# Exploring a nanobody against a Thalassobacter YbjN protein

The target is a YbjN domain-containing protein from Thalassobacter.

Target sequence: MRRTLLLLSFFLFSATVAQAQSVDPARPFSVIKALQEMGYRAQLEVDSVGDPRIESQLEGVDYYIWFYGCTDNADCTSWKLSVGFDLNNGLTLQKANEWNSAKLMGSVYLDDESDPYLEHYIIAKGGVSGVLFEEMISRWSYAVSSFKDHINW

Starting nanobody, numbered sequentially along the chain: QVQLVETGGGLVQTGGSLRLSCKASGRNLRLYVMGWFRQAPGKERDFVAKISRKGGTPTYADSVKGRFTISRDNASNMVYLLMNNLKPEDTAVYYCAAVRKFGNSGDPKELEYYWGQGTQVTVSS

The predicted pose of the binder on its target:
């Protein structure tokens, strides 16, 4: 007379564990939480078209996480990490190409005034593990630090 | 946020000159590409001039090239439009504009635009 009660407890326990562990562009607060757990400030913003954006800081600079692949400003599928540097005389195209040809993470582009933007695009449809997200941010931090040295920041 | 206030508009005769000023507050002007736009009654807002963040590269609409000069003074947070040889078709409300780019170009979501309230320029014939 007590065989049916044990099956219900197993069903409820497994459903909650799967969603609590991923870092996902479809859930901007999952990204905020992951950054804060790594010890970074993270502020959720809304960009000029209504998509989520996060402002954070590492290596002594402010950078942005842009959310892309969004439907109606939600359920986004990817990120772009981006940091700009305001240089008095800009950066040469040669110096930018030296970076791009030598580095796996972080592409540099120059704006109309030759100021560099270091950027990295990340496809994350369906989310990533917390471990993968931490590794991606740690490698981004190293790329930013190395780029600061490359441009004598 | 950056706040922009235009001054220097008024009534001037054909062939005359005016200097418009735009004072920025709240943020360092060096963050922005600065520009002037104008809107005549019943028309869309039209580009007039822009100047790069560091002041080295002005760009003008064809209709004002050679007559108008944009400049900026980042130390005083000021932008100027010197308008020479004014014509009746220059009559419009003139707006100071600031544009901040946060990432690579080509995606409008990475741009932010700010506008002043405008100053009237009237060129009598």
């Amino acid at each position: 007379m007590r065989r049916t009660l044990l099956l219900l407890s197993f069903f409820l326990f497994s459903a909650t564990v799967a969603q609590a562990q991923s870092v996902d562009p479809a859930r901007p607060f999952s990204v905020i939480k992951a950054l804060q757990e790594m010890g970074y400030r993270a502020q959720l913003e809304v960009d000029s078209v209504g998509d989520p954006r996060i402002e954070s800081q590492l290596e002594g600079v402010d950078y942005y996480i842009w959310f892309y692949g969004c439907t109606d400003n939600a359920d986004c599928t990817s990120w772009k990490l981006s940091v700009g540097f305001d240089l008095n005389n800009g950066l040469t195209l040669q110096k930018a190409n030296e970076w791009n040809s030598a580095k796996l993470m972080g592409s540099v582009y120059l704006d109309d005034e030759s100021d560099p933007y270091l950027e990295h695009y990340i496809i994350a449809k369906g989310g990533v593990s917390g471990v993968l997200f931490e590794e991606m941010i740690s490698r981004w931090s190293y790329a930013v630090s190395s780029f600061k040295d490359h441009i004598n920041w | 946020q950056v706040q922009l206030v235009e001054t220097g508009g008024g009534l001037v005769q054909t062939g005359g000159s005016l200097r418009l000023s735009c004072k920025a507050s709240g943020r360092n002007l060096r963050l922005y590409v600065m520009g002037w736009f104008r809107q005549a009654p019943g028309k869309e807002r039209d580009f007039v001039a822009k100047i790069s963040r560091k002041g080295g590269t002005p760009t003008y609409a064809d209709s004002v090239k050679g007559r108008f000069t944009i400049s900026r003074d980042n130390a005083s947070n000021m932008v100027y439009l010197l308008m020479n040889n004014l014509k009746p078709e220059d009559t419009a409300v003139y707006y100071c504009a600031a544009v901040r780019k946060f990432g690579n170009s080509g995606d409008p979501k990475e741009l932010e635009y700010y506008w002043g309230q405008g100053t009237q320029v009237t060129v009598s014939s």

All structures and effects on binding described here are computed predictions, not measurements.

## 1. What does isoleucine in place of Lys109 do?

Lys109, in the binder's CDR3 loop, forms salt bridges with target Asp47 and Asp51, lies against Val49 and Tyr68, and hydrogen-bonds with Ser48 and Phe67. The change is expected to reduce affinity sharply, so the starting design remains the baseline.

No reliable bound structure emerges. Presumably a short, branched hydrocarbon cannot reproduce lysine's fit against the two aspartates.

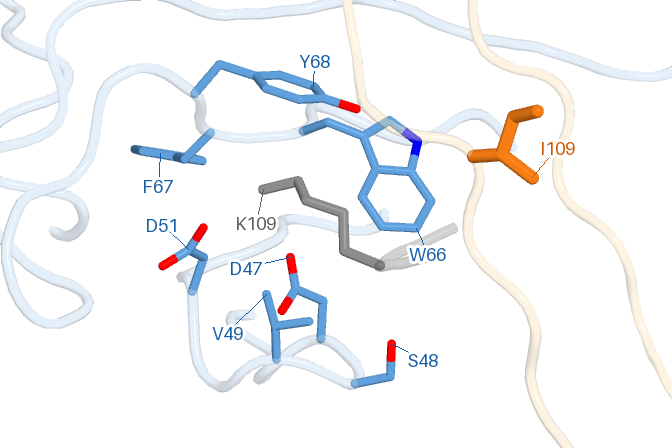
Isoleucine (orange) in place of Lys109 (gray), overlaid on the baseline pose, with target residues including Asp47, Asp51 and Tyr68 in blue. Throughout, dashed lines are the polar contacts of just the one model drawn; the text follows the consensus of the predictions, so the two can differ.

## 2. How does tyrosine in place of Arg53 fare?

The binder's Arg53, in CDR2, forms salt bridges with target Asp111, Glu113 and Asp115. Tyrosine here is expected to reduce affinity.

It only grazes target Asp86. Binder Arg100 gains contact with target Tyr64, but binder Arg30 and Leu111 each lose a hydrogen bond. The likely cost is losing arginine's hold on the acidic cluster.

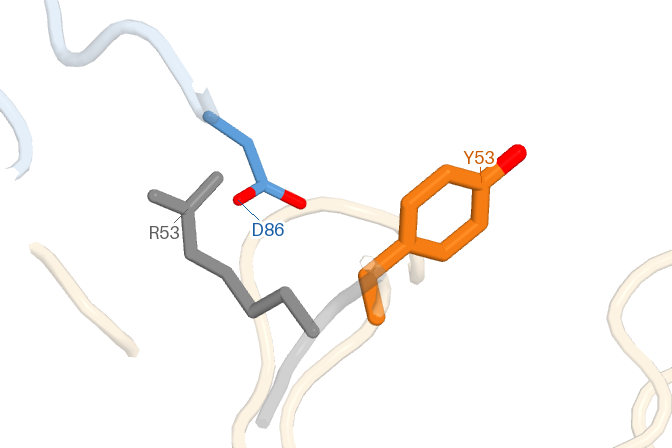
Tyrosine in place of Arg53 near target Asp86, with the baseline overlaid on the new pose.

## 3. What about glutamate in place of Lys109?

This change reverses the charge of the binder residue that pairs with target Asp47 and Asp51. A large reduction in affinity is expected.

The variant cannot be placed on the target with confidence. Glutamate probably gives up both salt bridges and adds repulsion.

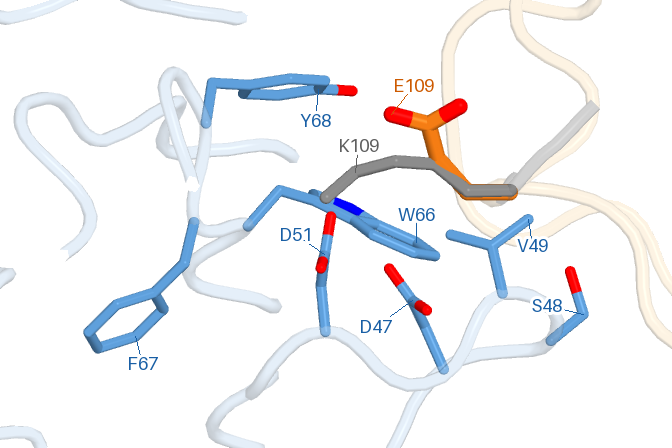
Glutamate in place of Lys109, with target Asp47, Val49, Asp51 and Tyr68.

## 4. What happens with histidine in place of Arg53?

A small, mostly neutral ring replaces the binder arginine that meets target Asp111, Glu113 and Asp115. This is expected to reduce affinity.

Histidine rests against target Asp86 and hydrogen-bonds to it. Binder Asn104 gains a hydrogen bond, while binder Arg30 loses one. The new contacts apparently do not make up for the missing salt bridges.

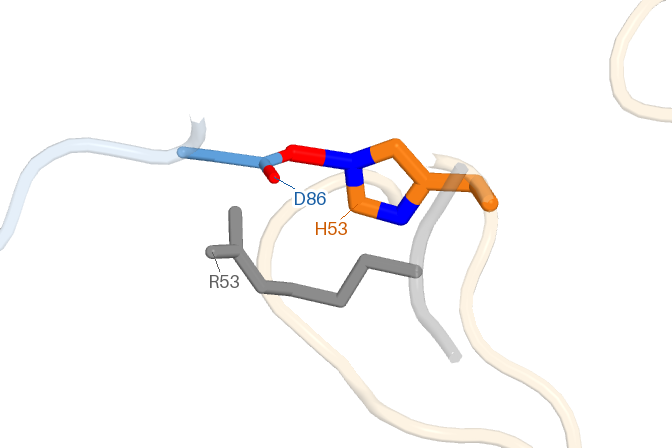
Histidine in place of Arg53 near target Asp86, with the baseline overlaid on the new pose.

## 5. What follows from glutamine in place of Phe102?

The binder's Phe102, in CDR3, nestles against target Tyr64 and Trp66. Glutamine is expected to reduce affinity greatly.

There is no dependable pose to inspect, but a flexible, polar amide is plausibly a poor substitute for a flat, hydrophobic ring on this aromatic surface.

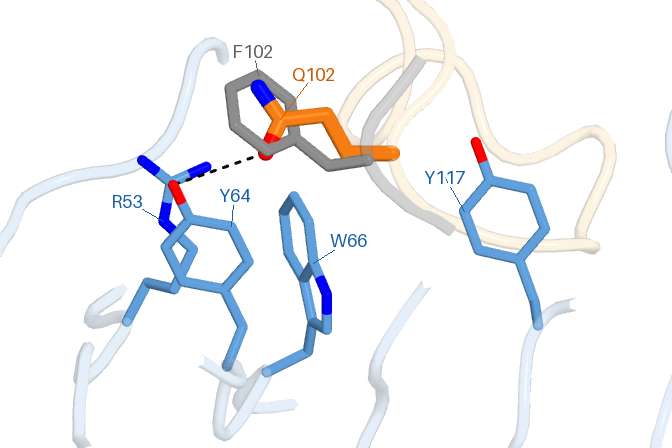
Glutamine in place of Phe102, with target Arg53, Tyr64, Trp66 and Tyr117.

## 6. How does arginine in place of Lys109 compare?

This variant keeps the positive charge that the binder's lysine offers target Asp47 and Asp51. It is expected to reduce affinity steeply.

Again the bound arrangement is uncertain. With isoleucine, glutamate and arginine all faring badly, the site seems to need lysine's slim shape as well as its charge.

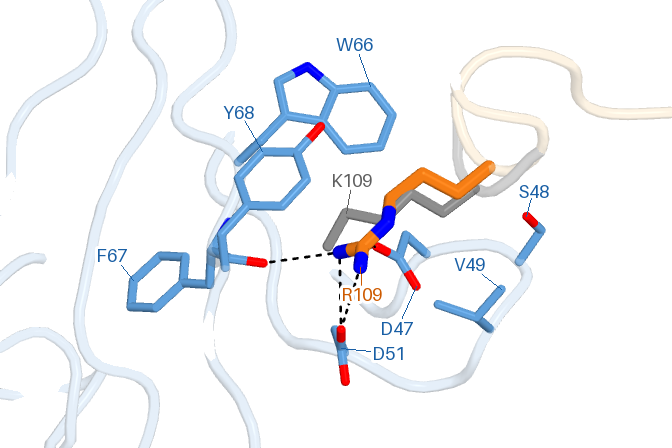
Arginine in place of Lys109, with target Asp47, Asp51, Trp66 and Tyr68.

## 7. What does glutamate in place of Pro108 bring?

The backbone of binder Pro108, in CDR3, hydrogen-bonds to target Ser48. Affinity is expected to stay about the same, and the change is not kept.

Glutamate leans on target Val49, while binder Lys109 gains packing against target Asp51 and loses its backbone bond to Ser48. These small shifts may cancel out.

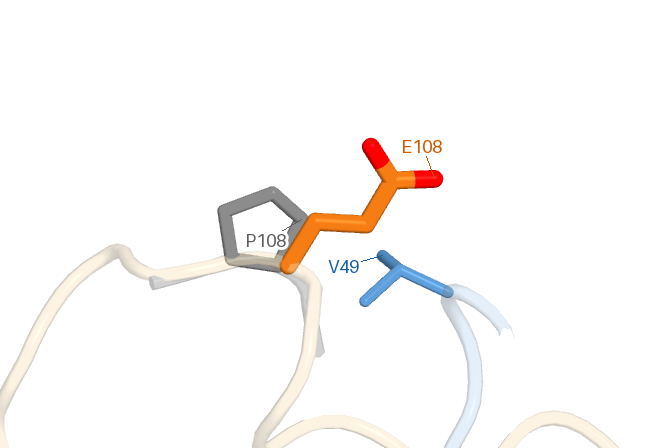
Glutamate in place of Pro108, beside target Val49.

## 8. What is the effect of leucine in place of Glu110?

Binder Glu110, in CDR3, touches target Trp66, hydrogen-bonds to Tyr68 and forms a salt bridge with Lys80, while sitting near the like-charged Glu119. Leucine is expected to enhance affinity, and this variant becomes the baseline.

Leu110 keeps only the Trp66 contact. Elsewhere, binder Lys101 gains a salt bridge with target Asp112, and binder Asn104 a backbone hydrogen bond to target Tyr109. Removing repulsion and putting a hydrophobic group beside tryptophan may outweigh the lost polar bonds.

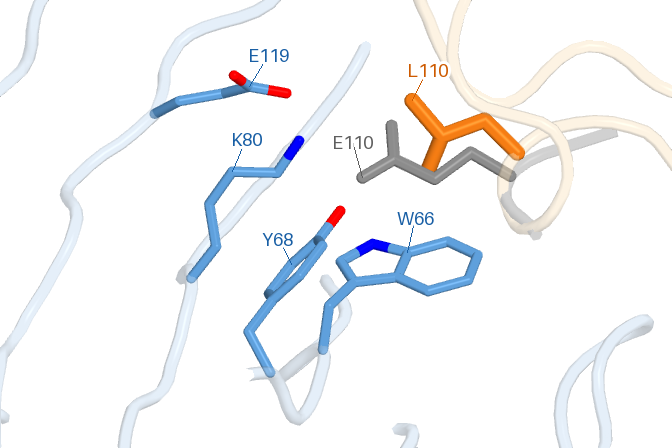
Leucine in place of Glu110, with target Trp66, Tyr68, Lys80 and Glu119.

## 9. What does lysine in place of Arg53 do?

On the Leu110 baseline, the binder now presents a different positive side chain to arginine's partners, target Asp111, Glu113 and Asp115. The swap is expected to reduce affinity.

Lysine pairs with Asp111 and Asp115 and still touches Glu113, but without that salt bridge. Binder Lys54 gains salt bridges while losing a hydrogen bond. Arginine's broad guanidinium group probably spans three acids better than a single amine can.

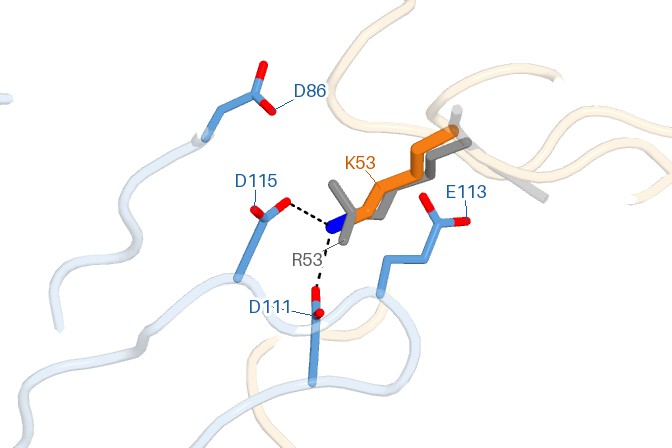
Lysine in place of Arg53, with target Asp86, Asp111, Glu113 and Asp115.

## 10. How does tyrosine in place of Arg53 fare on this baseline?

Tyrosine again replaces the binder's link to target Asp111, Glu113 and Asp115, now with binder Leu110 present. This time a large reduction in affinity is expected.

The ring merely brushes target Asp86, and binder Arg30 loses its bond to target Asn88. Binder Arg27 gains salt bridges with target Glu55 and Asp62 but approaches the positive Arg41. This suggests that the nanobody shifts without its CDR2 anchor.

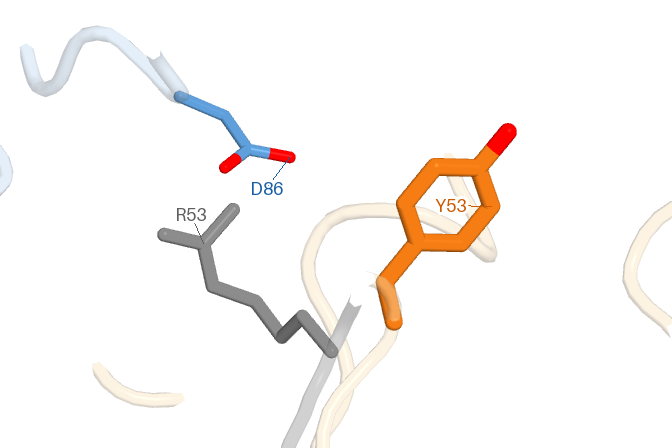
Tyrosine in place of Arg53 near target Asp86, with the baseline superimposed on the new pose.

## 11. What about threonine in place of Ser52?

Binder Ser52, in CDR2, sits against target Glu113. Threonine is expected to leave affinity essentially unchanged, so serine stays.

The Glu113 contact persists, and binder Asn104 settles against target Tyr109. There appears to be room for the extra methyl group, but little to gain from it.

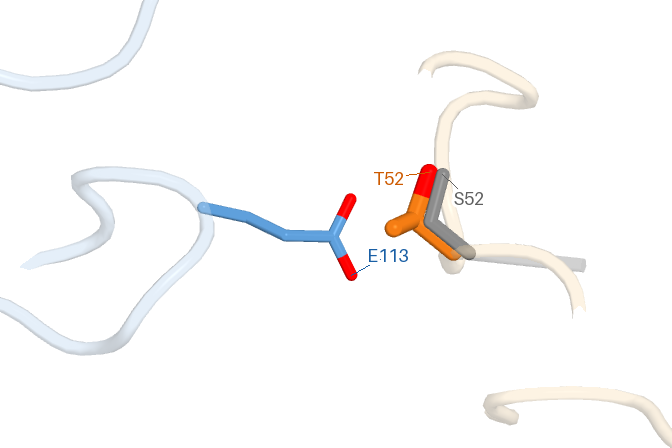
Threonine in place of Ser52, beside target Glu113.

## 12. What happens with methionine in place of Arg100?

The binder's Arg100, in CDR3, makes only glancing contact with target Tyr64. The change is expected to reduce affinity.

Methionine finds no consistent partner, while binder Asn104 adds packing against target Tyr109. These contacts do not explain the decline.

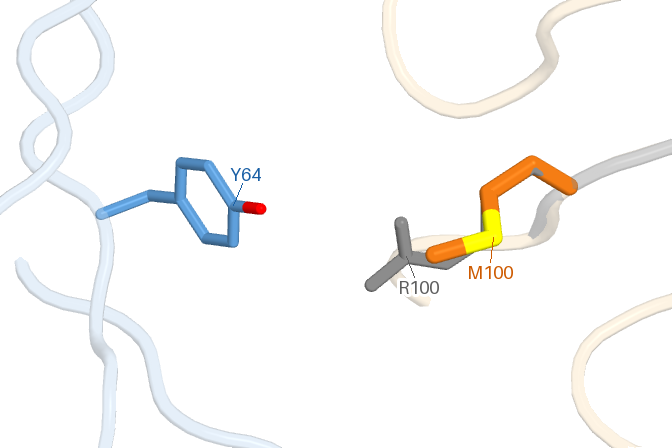
Methionine in place of Arg100, with target Tyr64.

## 13. How does asparagine in place of Arg53 compare?

A short, neutral amide replaces the binder side chain that reaches target Asp111, Glu113 and Asp115. It is expected to reduce affinity severely.

Asparagine hardly reaches Glu113. Binder Lys54 gains a salt bridge with target Asp86 but loses its bond to the Glu113 backbone. Losing both length and charge likely leaves the acidic cluster poorly matched.

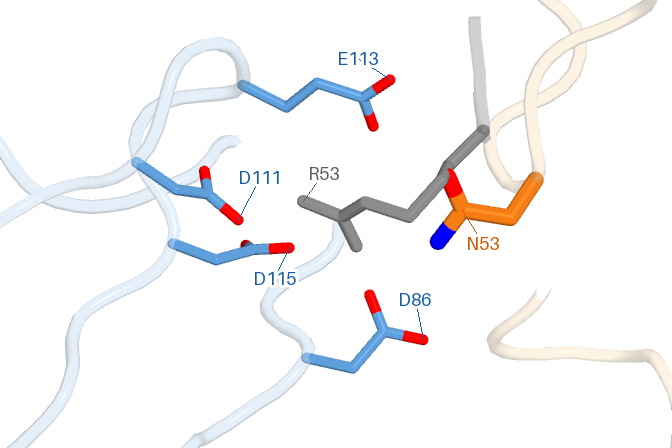
Asparagine in place of Arg53, with target Asp86, Asp111, Glu113 and Asp115.

## 14. What does phenylalanine in place of Asn104 bring?

In the baseline, binder Asn104 of CDR3 makes a backbone hydrogen bond to target Tyr109. With phenylalanine, reduced affinity is expected.

The ring lies against target Tyr109, Asp111 and Asp112, and binder Pro108 picks up target Val49, but the hydrogen bond disappears. Covering two carboxylates with a hydrophobic group may cost more than the added packing returns.

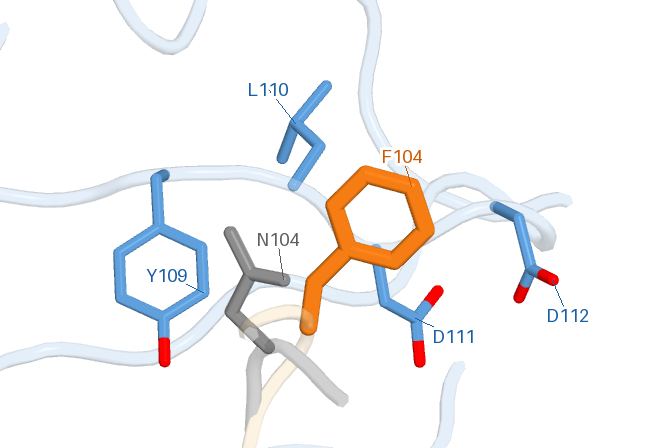
Phenylalanine in place of Asn104, with target Tyr109, Asp111 and Asp112.

## 15. What is the effect of isoleucine in place of Lys101?

Binder Lys101, in CDR3, forms a salt bridge with target Asp112 and a backbone hydrogen bond to Tyr117. Isoleucine is expected to enhance affinity, and the change joins the baseline.

The backbone bond survives. The salt bridge goes, but binder Ser105 now hydrogen-bonds to target Asp112. A branched side chain may steady the loop, although the contacts alone do not establish why it helps.

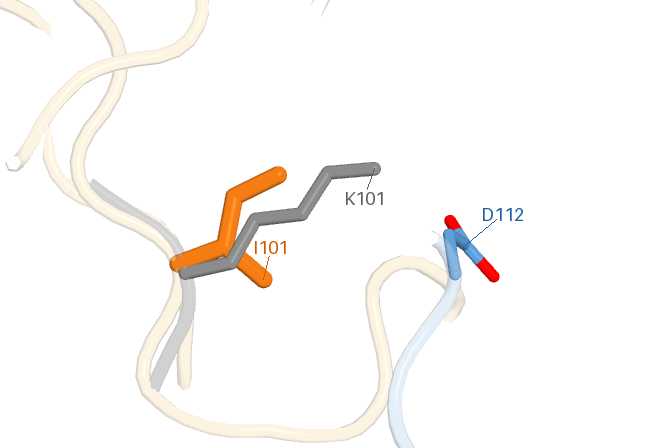
Isoleucine in place of Lys101, with target Asp112.

## What does this target want from a binder?

The best design carries leucine in place of Glu110 and isoleucine in place of Lys101. Its predicted affinity is far better than that of the starting design, and its interface is modelled with moderate confidence.

Final sequence: QVQLVETGGGLVQTGGSLRLSCKASGRNLRLYVMGWFRQAPGKERDFVAKISRKGGTPTYADSVKGRFTISRDNASNMVYLLMNNLKPEDTAVYYCAAVRIFGNSGDPKLLEYYWGQGTQVTVSS

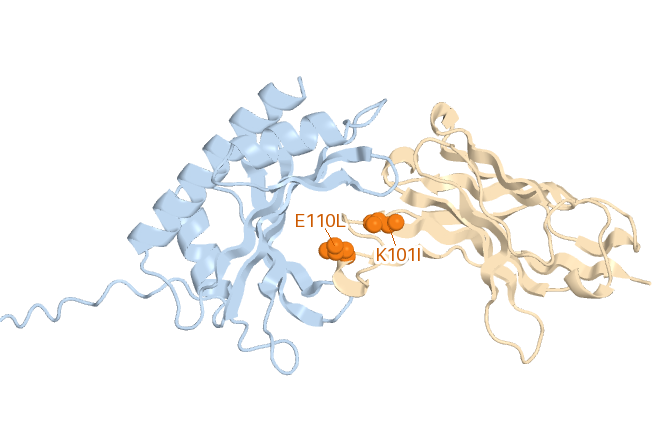
The final complex, with the target pale blue, the binder pale orange and the changed side chains, Ile101 and Leu110, as orange spheres.

The predictions favor three anchors on the binder: arginine at 53 for target Asp111, Glu113 and Asp115; lysine at 109 for target Asp47 and Asp51; and the aromatic Phe102 for target Tyr64 and Trp66. Shape seems to matter alongside charge, since exchanging lysine and arginine is unfavorable at both charged anchors.

Around these, the predictions favor hydrophobic side chains at two binder positions: leucine at 110, against target Trp66, and isoleucine at 101, where the backbone holds target Tyr117. Binder positions 52 and 108 tolerate threonine and glutamate, respectively, without clear benefit. The predictions argue against replacing the anchors, leaving an acid near target Glu119, putting phenylalanine at binder position 104, or trading binder Arg100 for methionine, however little that arginine seems to touch.